Q: The target is a Ruminococcus protein annotated as a transcriptional regulator, possibly one domain of it.

Target sequence: MLKVEMKEINSIIGTVNGIYREAARKLGVSDSELNILYMIYDQGEGCRQSTICRMTNLPRTTVNSSLRRLEKAGMIYLKQGEGRNTLIYLTPRGSEHMKSTAERLVAAENAFYTRWTAEEREQFTALYRRFAQDLAAEVEKI

Starting minibinder: SILSFLKFLLWLINFVFQIIYHAFKAAIREARRSGDTERARRLKEALREVEDAFDRMEDEVERRIAEAEQ

Backbone model:
């Protein structure tokens, strides 16, 4: 019988999610758009739509809809790569949009995260990865 | 159920990809920082090959999910 519970960590996760929602609102973008911009920022130009789906855990339809909106807004342009790959590139307007959105979020994150020790960052990542893996394994059993 | 297993497999494929992706990005950043542009180029090519492999694997699992849902 387990004598520990995850109530506190679940509460903390909810708080973090709320803070990211607030960041998206302050930056004037949806949660989905911010996630996609973050991935384009991290990956660089010519990134694949499939990689965005994989890294964000967003459905393909959601990613496609968001990319089409960004394209219509003049922020990105798309090219067909080999096979079924869609590649994403920023326009000059898109680069400016990136600076006012995802780049500011990254800066806010780094404002505190670089002050953590390297050991703290490594342990945090390892434990959070293990948490995801263990939870997924037990949820599969349901 | 086979459907539940396939969906878990898809999640696992994506989870493993994320680990590999971040490892490649870290290695590419280090190669650039050290001025080793040839290593950076080779790592980018290897990452593209990994992306190709995962795209194919994901497509196959998704195909099987669609079959199981019929």

A: All structures and outcomes here are computed predictions, and none is measured.

Q: What does D55->R do in the binder's second helix?

A: It is predicted to impair binding severely. Binder D55 forms salt bridges with target R48 and R54 and a hydrogen bond with target S50. With arginine there, the binder has no reliable placement, probably because a positive side chain now faces two positive partners. The starting design remains the current lead.

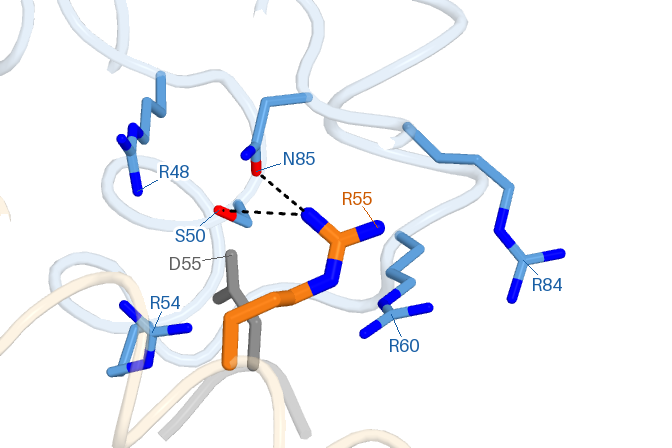
D55->R near target R48, S50 and R54, with the old side chain gray, the new one orange and target residues blue. The close-ups each come from a single predicted structure, whose polar contacts are dashed; some don't hold up in repeat predictions, and the text doesn't count them.

Q: What about F8->Y, in the first helix?

A: Predicted binding is essentially unchanged, and F8 stays. The binder's phenylalanine rests against target A136 and E140. Tyrosine keeps both contacts and also reaches target A137, so either ring seems to suit this helical surface.

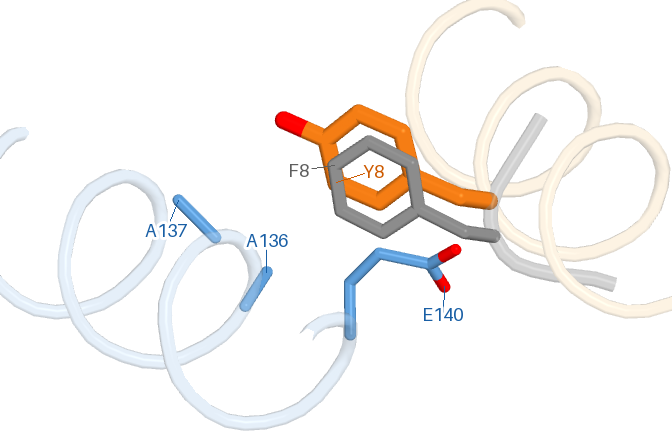
F8->Y beside target A136, A137 and E140.

Q: How does E62->N fare, in the second helix?

A: The calculation is indifferent to it, so it is not kept. Binder E62 pairs with target R60, whereas the shorter, neutral asparagine finds no lasting partner. That salt bridge appears dispensable.

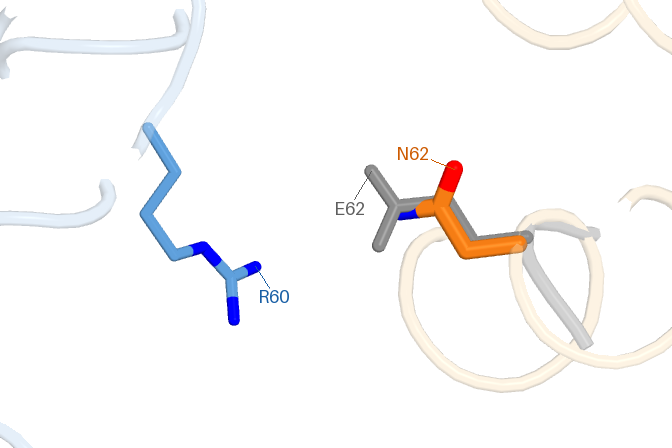
E62->N beside target R60.

Q: And the mutant F17->N + I19->V + D55->S?

A: It is strongly disfavored by the calculation. In the current lead, F17 lies against target T51, R54 and M55, I19 meets target R129, and D55 bridges target R48 and R54. The mutant cannot be placed with confidence. It gives up both nonpolar bulk and a negative charge, and this comparison cannot divide the blame.

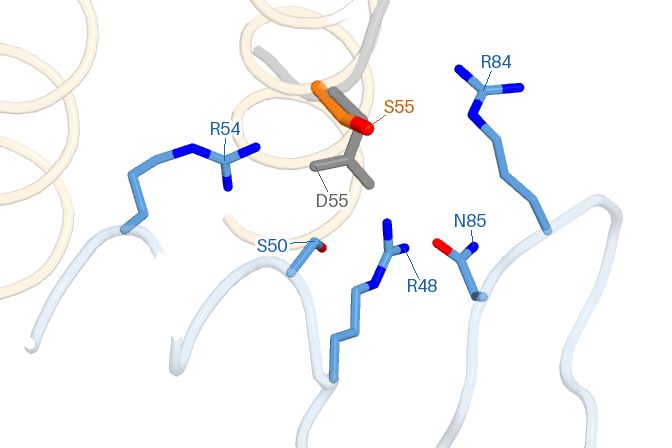
D55->S laid onto the earlier design's pose, near target R48, S50 and R54.

Q: What happens with Q18->I + I19->D + K25->L, all in the first helix?

A: Predicted binding stays about level, and the current lead stands. Binder I18 still touches target M55 but lacks glutamine's hydrogen bond to the target R54 backbone. Binder L25 likewise trades a bond to the target D42 backbone for simple packing. Meanwhile, binder D19 turns packing against target R129 into a salt bridge, and binder R29 pairs with target D42. The gains may offset the losses.

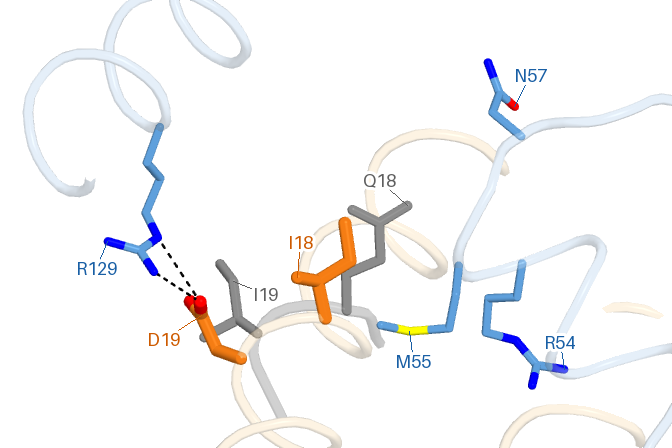
Q18->I + I19->D with target R54, M55, N57 and R129.

Q: What does the calculation make of E58->A?

A: It shows no real preference, so E58 stays. Alanine removes a salt bridge from the second helix to target R54 and hardly reaches that residue. Binder N14 gains a hydrogen bond to the same arginine, which may compensate.

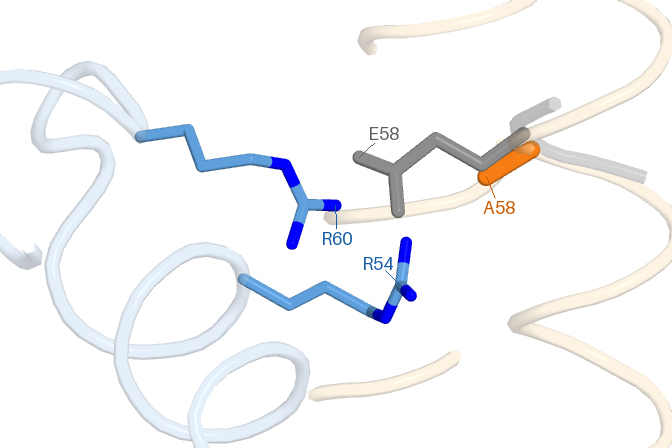
E58->A near target R54 and R60.

Q: How about Q18->M?

A: This edit is predicted to impair binding. Methionine preserves the contact with target M55 but cannot supply glutamine's hydrogen bond to the target R54 backbone. That loss plausibly explains the cost. The earlier isoleucine lacks the bond too, but comes with other edits that may cover for it.

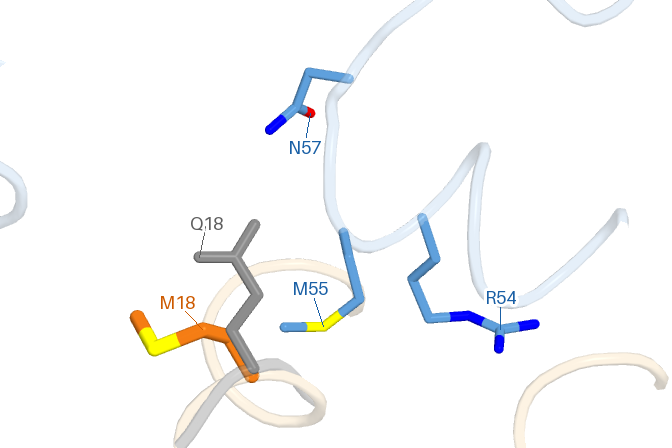
Q18->M beside target R54, M55 and N57.

Q: And Y21->S, further along that helix?

A: The calculation disfavors it. Binder Y21 hydrogen-bonds to target D42 and leans on target Q43 and M55, while serine retains only the M55 contact. Serine also has a hydroxyl, but is presumably too short to span this patch.

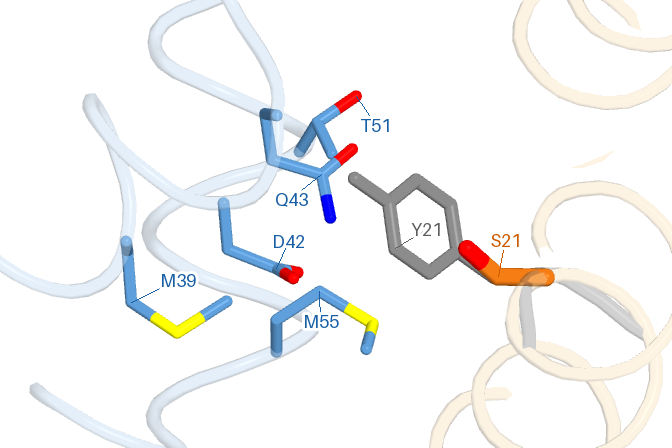
Y21->S with target D42, Q43, T51 and M55.

Q: What comes of E51->H, in the second helix?

A: Predicted binding is greatly impaired. Binder E51 lies along target R48, forms a salt bridge with it and hydrogen-bonds to target T51. Histidine yields no dependable bound arrangement. A mostly neutral ring is probably a poor substitute for a flexible acid that serves both partners.

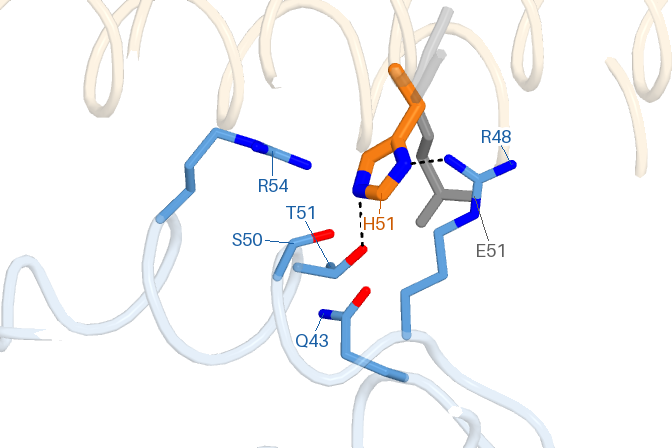
E51->H near target R48, S50 and T51.

Q: What about F15->W + E51->M + D52->K?

A: This mutant is disfavored by the calculation. Binder W15 keeps phenylalanine's contacts with target R129 and Q133, adding packing against A132 and a hydrogen bond to Q133. However, binder positions 51 and 52 lose their salt bridges to target R48: M51 merely rests against it, without the bond to target T51, and K52 meets target E82. Binder S4 also loses its bond to target E140. The missing acids may outweigh the additions, though no edit is isolated.

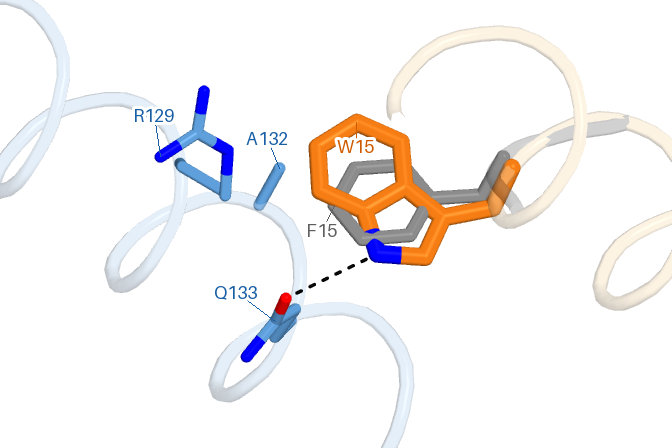
F15->W against target R129, A132 and Q133.

Q: How does F17->V fare?

A: The calculation disfavors it heavily. The binder's ring reaches from the first helix across target T51, R54 and M55, and with valine no convincing complex emerges. Being nonpolar is apparently insufficient here, as a short, branched side chain would cover much less surface.

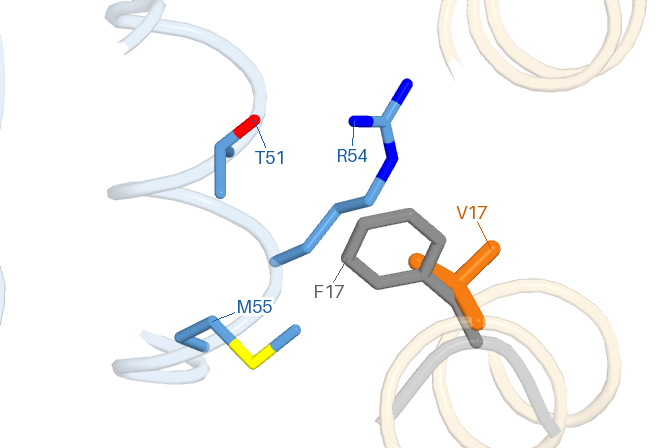
F17->V against target T51, R54 and M55.

Q: And N14->Y + R48->S + E58->D on the binder?

A: Together they are predicted to improve binding, and this mutant becomes the current lead. The binder's own R48 only grazes target R48, whereas S48 hydrogen-bonds to it through both backbone and side chain. Binder Y14 maintains the packing against target R54, D58 maintains the salt bridge to it, and binder F54 now touches it too. Removing a positive charge near an arginine may help, but the credit belongs to the set.

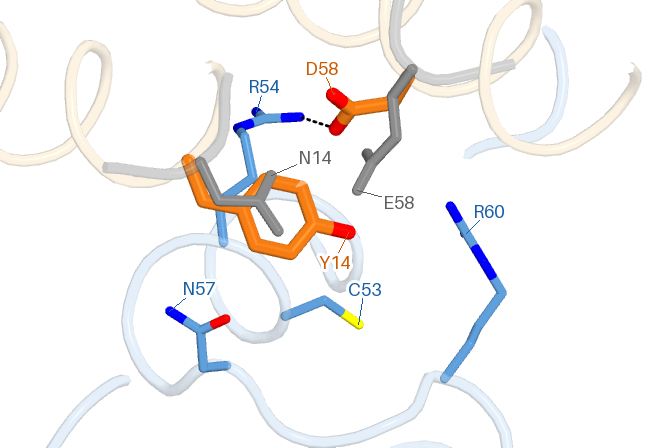
N14->Y + E58->D with target C53, R54, N57 and R60.

Q: From there, what does S4->K + E51->W + D52->Q do?

A: It sharply impairs predicted binding and is dropped. Binder S4 only brushes target E140 in the current lead, but E51 and D52 both pair with target R48. The mutant's position on the target is uncertain. Losing both acids and adding a bulky ring are likely causes, even though glutamine removes a like charge near target E82.

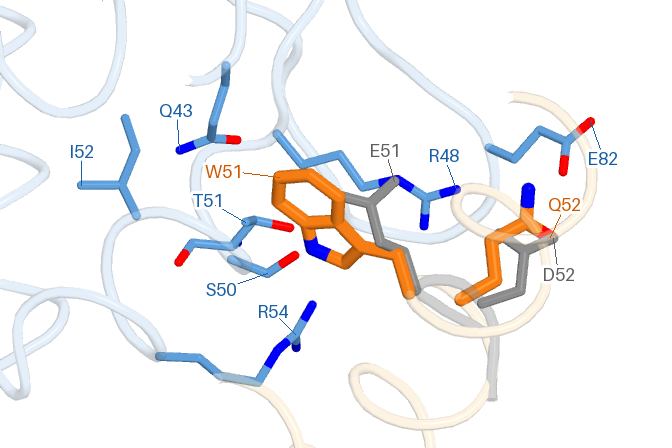
E51->W + D52->Q laid onto the earlier design's pose, near target R48, T51 and E82.

Q: What about E62->Q?

A: The calculation favors it, and it joins the current lead. Binder Q62 packs against target R60 in place of the old salt bridge, while binder D58 and D59 both gain bridges to that arginine. Binder F54 eases away from target R54. Glutamine may let the arginine settle toward those other acids while still supporting it. The earlier asparagine, which brings no gain, is shorter and sits in a design without D58, so neutrality alone may not suffice.

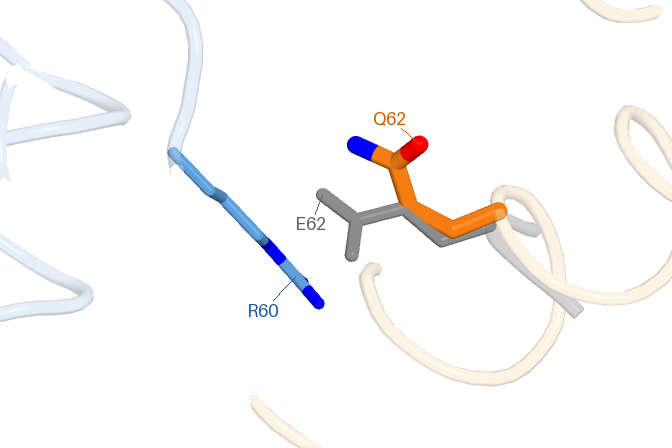
E62->Q beside target R60.

Q: How does F54->Y turn out, in the second helix?

A: Binding is predicted to be badly impaired. Binder F54 makes only glancing contact with target R54, yet the tyrosine mutant has no trustworthy bound position. The target contacts do not explain why one hydroxyl costs so much.

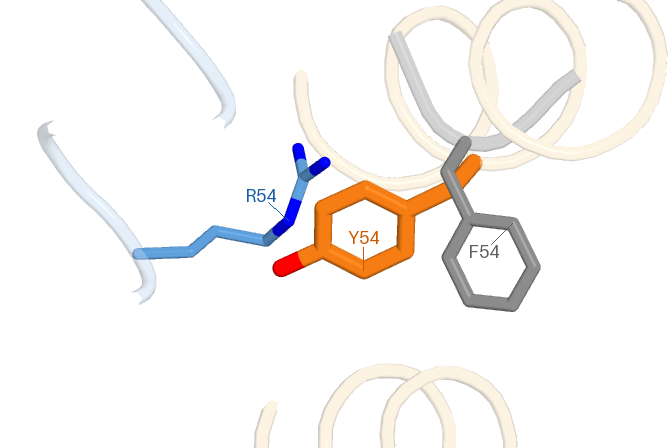
Binder F54->Y beside target R54.

Q: And F8->Y on the current lead?

A: Again the prediction hardly moves, and F8 is retained. Tyrosine adds target A137 to the existing A136 and E140 contacts, and binder W11 picks up target Q133. Touching more residues does not necessarily improve a design.

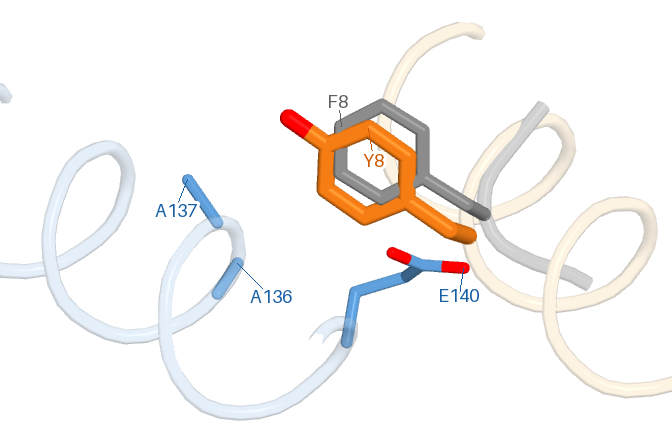
F8->Y against target A136, A137 and E140.

Q: What happens with F5->V + Y14->F + Q62->K?

A: The calculation strongly disfavors this mutant. Binder V5 loses a faint contact with target E140, F14 keeps target R54 and adds M55, and K62 leaves target R60, plausibly through charge repulsion. The first helix also seems to shift: binder W11 gains target N57 and E140, while F8 loses target A136, F15 loses target R129, and Q18 loses its bond to the target R54 backbone. No single edit can be held responsible.

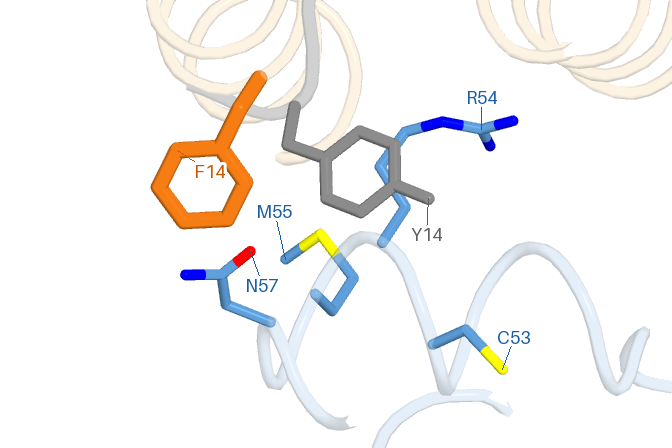
Y14->F with target C53, R54, M55 and N57.

Q: What about Y14->I + F15->L + I19->P?

A: These edits are predicted to impair binding greatly, so the current lead stays. Binder I14 meets target N57 instead of R54, L15 trades target R129 for A132 while keeping Q133, and P19 scarcely reaches target R129. Binder Q18 and D58 lose their polar links to target R54, and Q62 parts from target R60. Smaller side chains and a proline that may distort the first helix could all contribute.

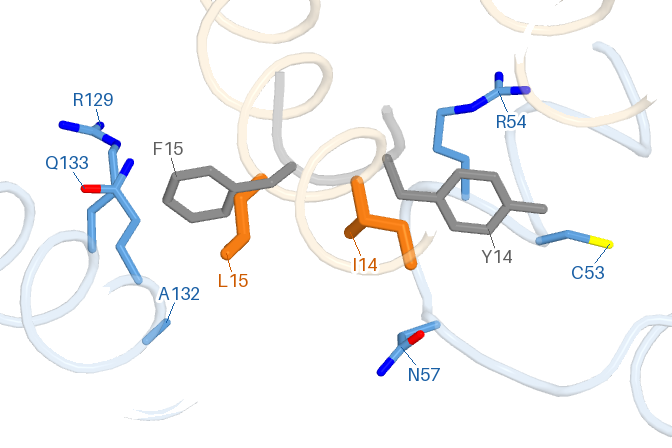
F15->L + Y14->I with target R54, N57, R129, A132 and Q133.

Q: Which design comes out best overall?

A: The one carrying N14->Y + R48->S + E58->D + E62->Q. The calculation favors it by a wide margin over the start, and its interface is predicted with confidence.

Final sequence: SILSFLKFLLWLIYFVFQIIYHAFKAAIREARRSGDTERARRLKEALSEVEDAFDRMDDEVQRRIAEAEQ

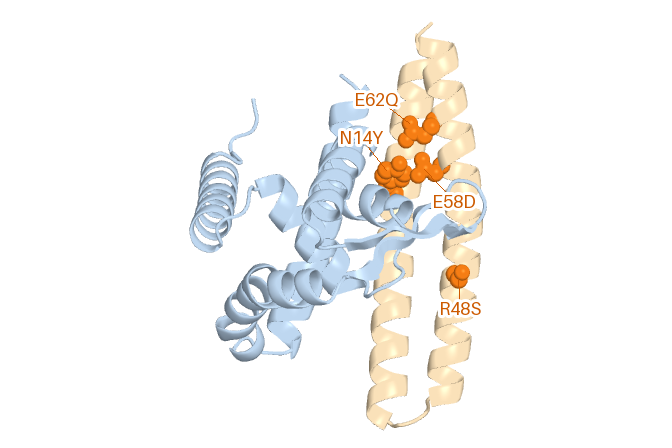
The final complex, with the target pale blue, the binder pale orange and side chains that differ from the start as orange spheres.

Q: What does this target want from a binder?

A: The predictions favor an acidic second helix facing the target's arginines. Binder E51, D52 and D55 engage target R48, D55 and D58 engage target R54, and D58 and D59 engage target R60, with D59 also reaching target R84. Single edits mark binder E51 and D55 as especially sensitive, while position 58 tolerates alanine in the starting design. Acid is not needed everywhere: glutamine is favored at binder position 62, and serine at 48 is favored together with Y14 and D58.

On the first helix, the predictions favor large aromatic side chains at 17 and 21, around target T51 and M55, and glutamine at 18 to bond with the target backbone. Binder F8, W11 and F15 cover the target helix from R129 to E140, with tyrosine equally acceptable at 8. The calculations argue against shrinking binder F17 or Y21, replacing the acids at 51 and 55, or adding a hydroxyl to F54. Lysine facing the target's arginines and proline within the first helix also look risky, though that evidence comes only from combined edits.